The target is transcription factor E from Thermoprotei, possibly just one domain of it; this archaeal protein helps RNA polymerase initiate transcription. The site is mostly helical, with hydrophobic side chains bordered by charged ones, and the binder is a 63-residue minibinder with three helices.

Target sequence: MYGDTARKVIEHIIESGGSAPEETLGRDAGVKSNEARKILQKLANEALLTCRGKKVGDKVLHFWTLNLDQVEGILVNRLKRTREKLETLLKYEEENILYECPTCGRKYTLDNALDNDFRCPYDDTILMETNKEEIIELLKKKIKEIDDELRKLGVRVA

Starting binder: NNEEEKFEMYLAYFIFLLLKYRGASRESLKRAAKLLMTHLRVFGVKEEEIKRVARFFKDKLSQ

Nothing here is measured in a laboratory: the structures are models, and every effect is a computed judgement of the interface. Each mutant is made from, and compared with, the best design so far, called the template. Mutated positions always belong to the binder.

## H39→Q/F43→L

In helix 2, H39 hydrogen-bonds to target R78 and T82, while F43 rests against target R81 and K85. The double mutant is predicted to bind worse. Q39 keeps the hydrogen bonds, but L43 no longer reaches R81. Losing the aromatic surface may be the cost, though either mutation could be responsible.

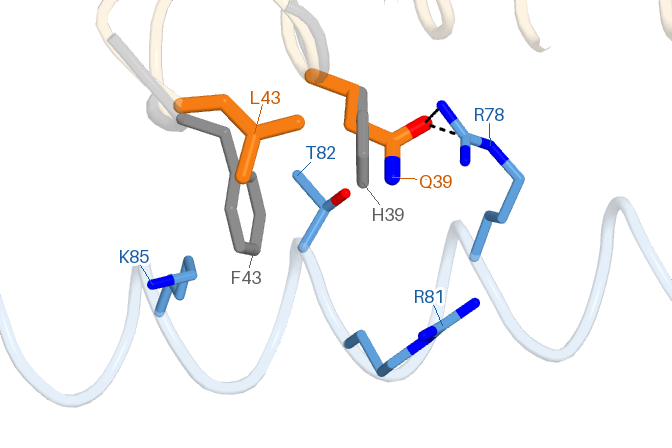
H39→Q/F43→L beside target R78, R81, T82 and K85, with old side chains gray, new ones orange and target residues blue. Dashes in these pictures mark polar contacts in a single prediction; only those that persist from model to model count as bonds in the text.

## I15→L/R22→I

On helix 1, I15 touches target I74, L75 and R78, and R22 hydrogen-bonds to the backbone of target L68. The modelled interface deteriorates sharply. L15 retains only I74, and I22 keeps its nonpolar contacts but cannot make the hydrogen bond. Both losses plausibly contribute.

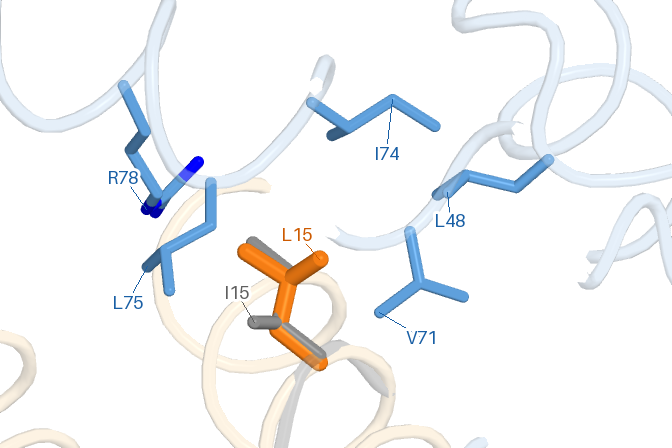
I15→L among target L48, V71, I74, L75 and R78.

## F14→A

F14, in helix 1, lies against target I10, L43, L48 and L66. Removing its ring is computed to be favorable, and this mutant becomes the template. A14 only grazes the target, but binder L18 now reaches target L68, L36 reaches target L75, and Y21 hydrogen-bonds to the backbone of target G17. The ring may have kept its neighbors from settling closer.

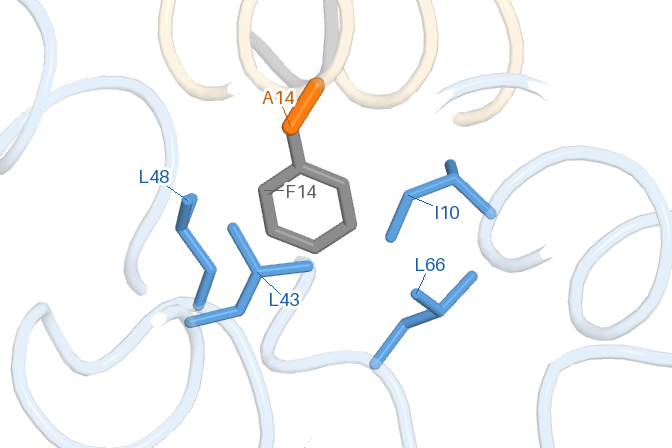
F14→A facing target I10, L43, L48 and L66.

## I15→T

I15 still sits against target I74, L75 and R78. With threonine here, the binder is predicted to bind worse. T15 touches only L75, suggesting that a smaller, more polar side chain covers this hydrophobic patch poorly.

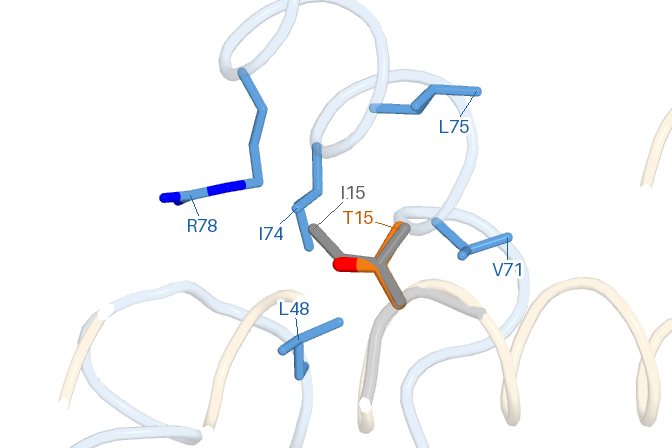
I15→T near target I74, L75 and R78.

## R31→H

R31, in helix 2, forms a salt bridge with target E149 while lying against the like-charged target K152. Histidine is computed to be strongly unfavorable. Shorter and mostly neutral, H31 touches E149 without the salt bridge, and binder I15 and L35 also lose contacts. The charge pair probably helps hold the binder in place.

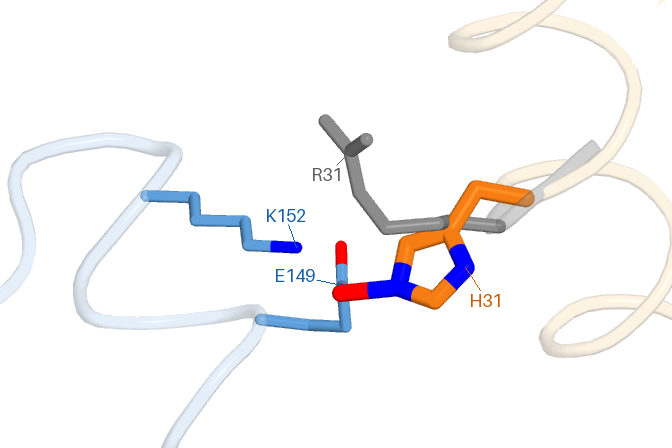
R31→H with target E149 and K152.

## F7→Y/L35→I

F7 in helix 1 contacts target K42 and E46; L35 in helix 2 contacts target L79, E145, I146 and E149. The modelled interface deteriorates. Y7 adds a hydrogen bond to E46, but I35 shifts to target L75 and L79, and binder R31 loses its salt bridge. Isoleucine's branching may fit less well, although the two mutations are not separated.

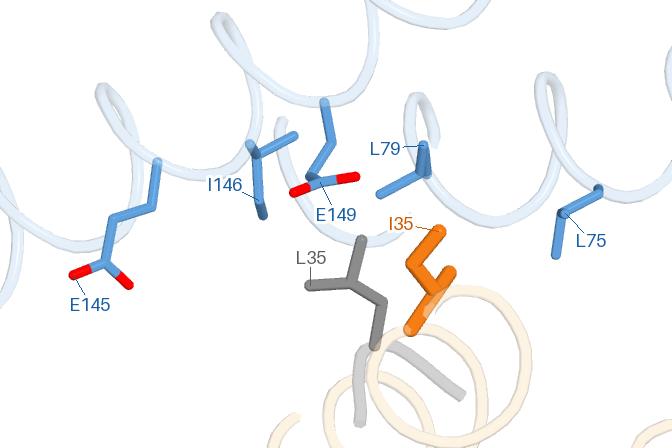
L35→I among target L75, L79, E145, I146 and E149.

## Y10→F/H39→F

Y10 in helix 1 touches target G3, A6 and I39, and binder H39 hydrogen-bonds to target R78 and T82. This mutant is predicted to bind worse. F10 moves toward target I10 and L43, while F39 lies against target R78 and R81. Its inability to make histidine's hydrogen bonds is one likely cost.

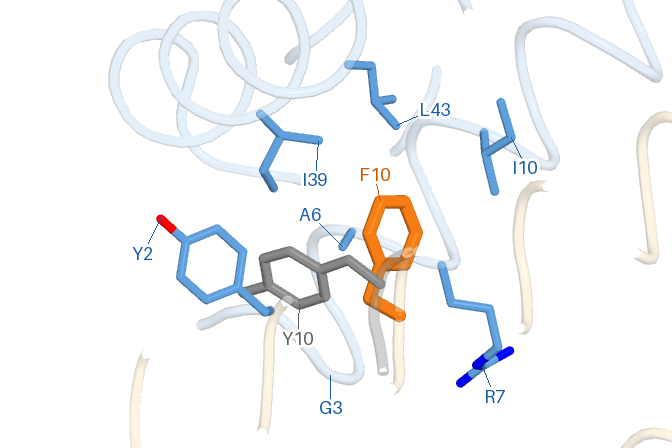
Y10→F near target G3, A6, I10, I39 and L43.

## M9→L/F56→M

M9 in helix 1 touches target Y2, and F56 in helix 3 touches target R7. The computed outcome is essentially unchanged, so the template stays. L9 has no consistent contact, and M56 just brushes target D4 and R7. These edge contacts may matter little, or a new salt bridge from binder K34 to target E145 may compensate.

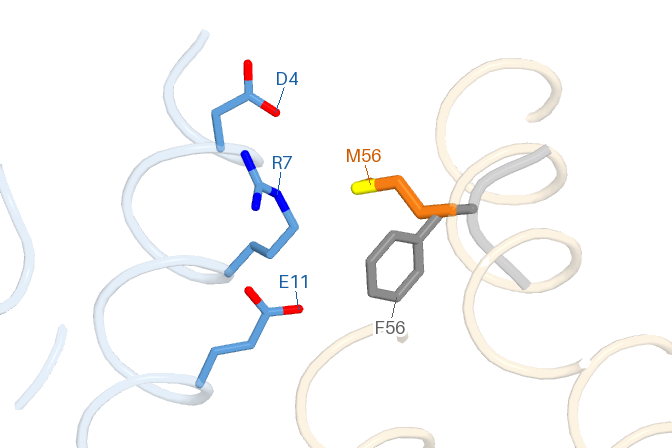
F56→M near target D4, R7 and E11.

## K60→R

K60, in helix 3, forms a salt bridge with target E11. Arginine is computed to be about neutral and is not kept. R60 preserves the bridge while approaching the like-charged target R7, so either positive side chain seems adequate.

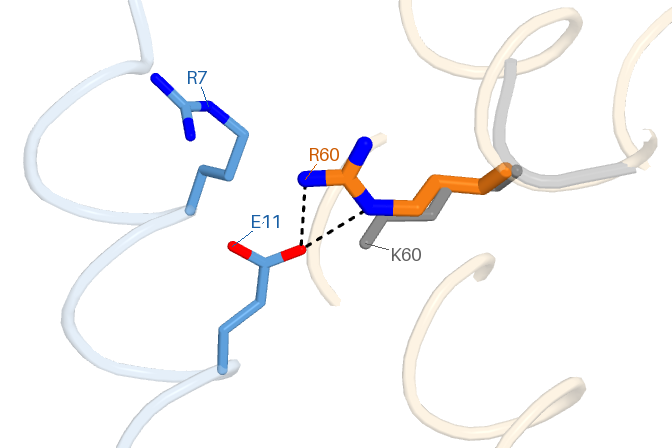
K60→R with target R7 and E11.

## A14→D/R31→L

A14 lightly touches target I10, L43 and L48, while R31 pairs with target E149. Together, the mutations are computed to be unfavorable. D14 brings a charge against hydrophobic I10, and L31 contacts E149 without a salt bridge. Either could explain the result, and the second echoes the histidine mutant.

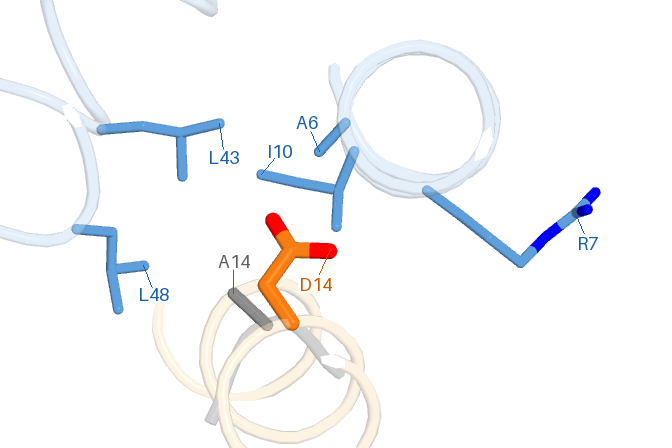
A14→D facing target I10, L43 and L48.

## E5→Q/L18→R

In helix 1, E5 touches target Y2, and L18 nestles against target L66, L68 and V71. The mutant is predicted to bind far worse. The model cannot place it reliably, so its contacts are unknown. Forcing arginine into a hydrophobic cluster is the likelier cause, though the glutamine is not tested alone.

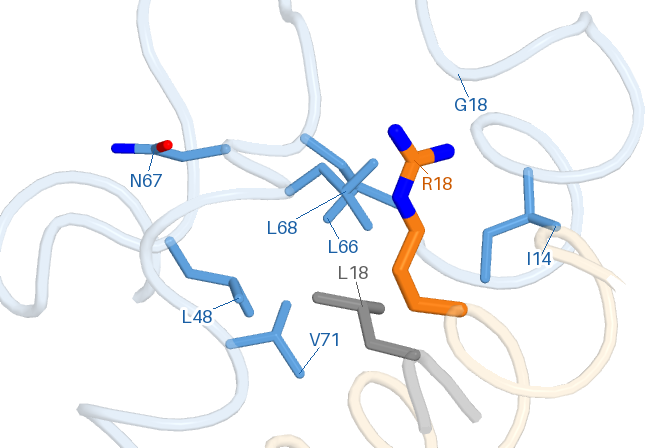
L18→R near target L48, L66, L68 and V71.

## Y10→S/H39→R

Y10 lies against target G3, A6 and I39, and binder H39 bonds to target R78 and T82. The modelled interface improves, and both mutations join A14 in the template. S10 touches only target I39. R39 hydrogen-bonds to the backbone of R78 and lies along R78 and T82, despite the neighboring positive charge. Binder A14 and I15 gain contact with target L43 and L48, respectively. Less bulk may let helix 1 settle, but neither mutation can claim the gain alone.

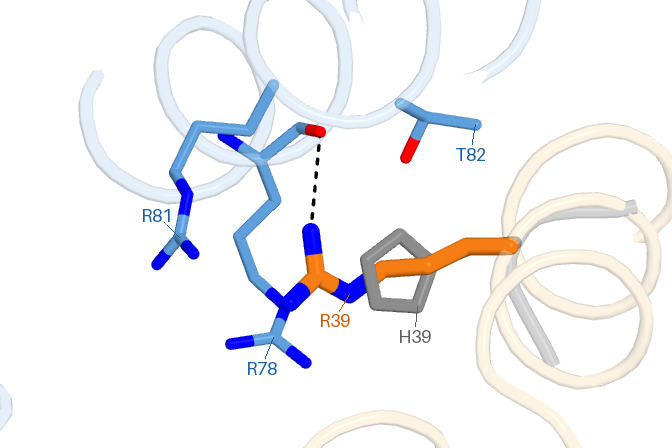
H39→R beside target R78, R81 and T82.

## Y21→K

Y21, in helix 1, contacts target I14, G18, L66 and L68 and hydrogen-bonds to the backbone of target G17. Lysine leaves predicted binding about the same, and the template keeps tyrosine. K21 still touches I14 and L68, perhaps because its long carbon chain substitutes for the ring; the hydrogen bond appears dispensable.

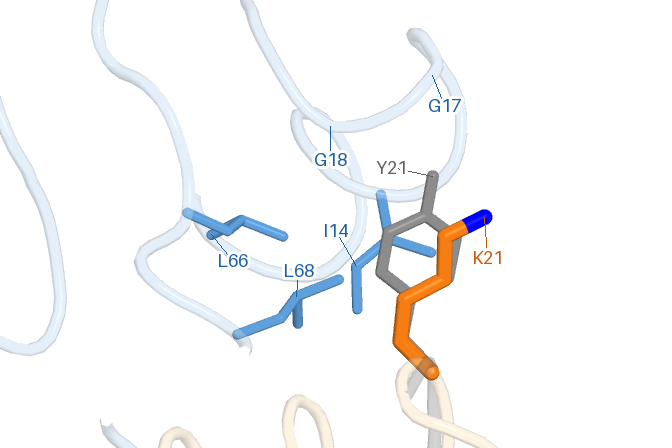
Y21→K near target I14, G17, G18, L66 and L68.

## L18→Y/F56→I

L18 now meets target L48, L66, L68 and V71, while F56 touches target R7 and E11. This pair is computed to be strongly unfavorable, and no trustworthy binding arrangement emerges. Since position 56 tolerated methionine earlier, suspicion falls on tyrosine crowding the leucine's pocket, though isoleucine could contribute.

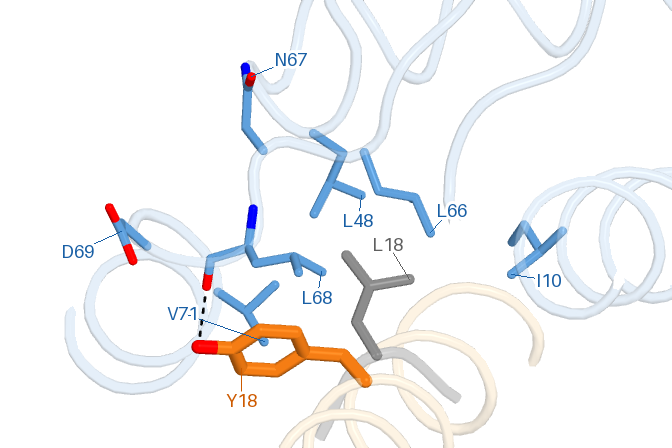
L18→Y among target L48, L66, L68 and V71.

## L11→V/F56→M

L11 in helix 1 lies between target E46 and R78, and F56 touches target R7 and E11. The modelled interface is about as good as before, and the template stands. V11 keeps only R78 and M56 skims R7, while binder S10 gains a hydrogen bond to the backbone of target G3. Both positions seem to tolerate some trimming.

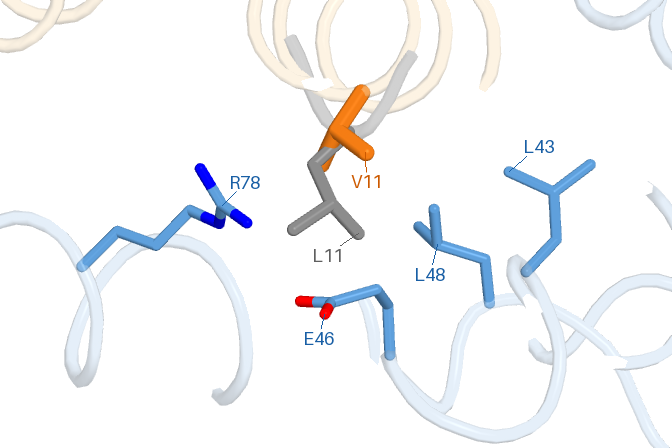
L11→V near target L43, E46, L48 and R78.

## E3→F/F7→Y

At the start of helix 1, E3 grazes target K42, and F7 contacts target I39, K42 and E46. Predicted binding hardly changes, so neither mutation is carried forward. F3 leans on K42 and Y7 again hydrogen-bonds to E46, but binder R22 loses a salt bridge to target E72. Gains and losses may cancel.

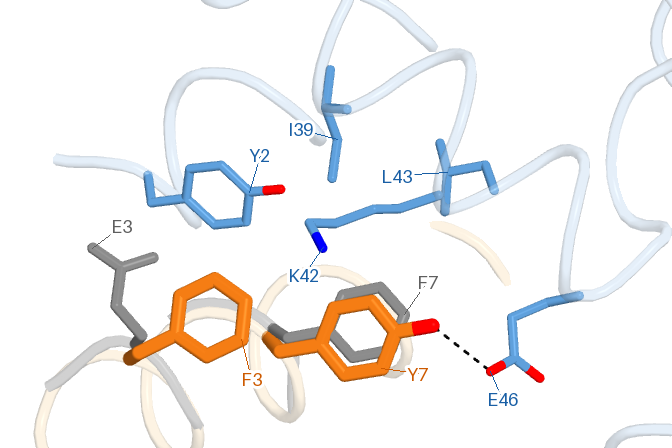
E3→F/F7→Y near target I39, K42 and E46.

## R39→F

R39 hydrogen-bonds to the backbone of target R78. With phenylalanine, the modelled interface deteriorates markedly. F39 covers target R78, R81 and T82 but makes no hydrogen bond, and binder A14 and I15 lose their recently gained contacts. This single mutation suggests that surface contact cannot replace a polar anchor here.

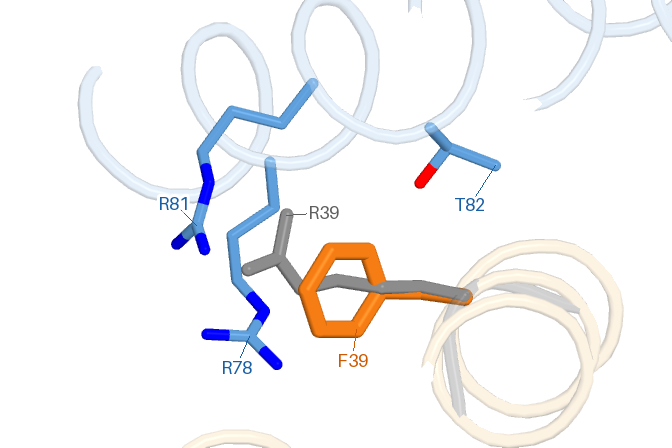
R39→F beside target R78, R81 and T82.

## E8→W

E8, in helix 1, forms a salt bridge with target R78. The tryptophan mutant is predicted to bind much worse, with its position on the target left uncertain. Loss of the charge pair, the added bulk, or both could be responsible.

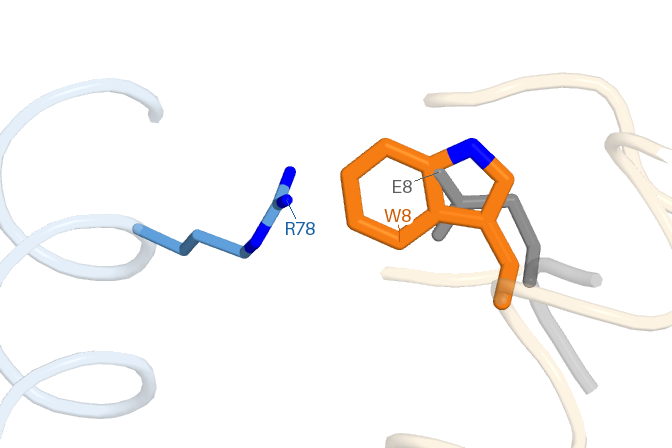
E8→W beside target R78.

## What this target wants

The best design carries Y10→S/F14→A/H39→R. It is predicted to bind better than the starting binder, and its interface is modelled with confidence.

Final binder: NNEEEKFEMSLAYAIFLLLKYRGASRESLKRAAKLLMTRLRVFGVKEEEIKRVARFFKDKLSQ

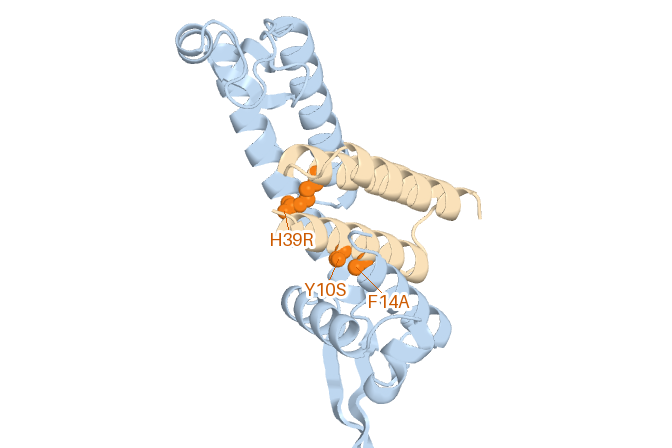
The final complex, with the target pale blue, the binder pale orange and side chains that differ from the start as orange spheres.

The predictions favor a helix 1 that fits closely against the target's hydrophobic surface. That means isoleucine at binder position 15, against target L48, I74 and L75, and leucine at 18, against target L48, L66, L68 and V71. Alanine is preferred over phenylalanine at 14, and serine at 10 does well alongside R39.

Around this core, the predictions favor binder E8 paired with target R78, binder R31 paired with target E149, and arginine at 39 reaching the backbone of R78. Binder R22, L35 and F43 are worth retaining, although they were changed only in double mutants. Positions 3, 7, 9, 11, 21, 56 and 60 tolerate some substitution without a computed gain.

The models argue against shrinking position 15, removing the charge at 8 or 31, and placing phenylalanine at 39. Less certainly, they also disfavor charge at 14 and large or charged side chains at 18.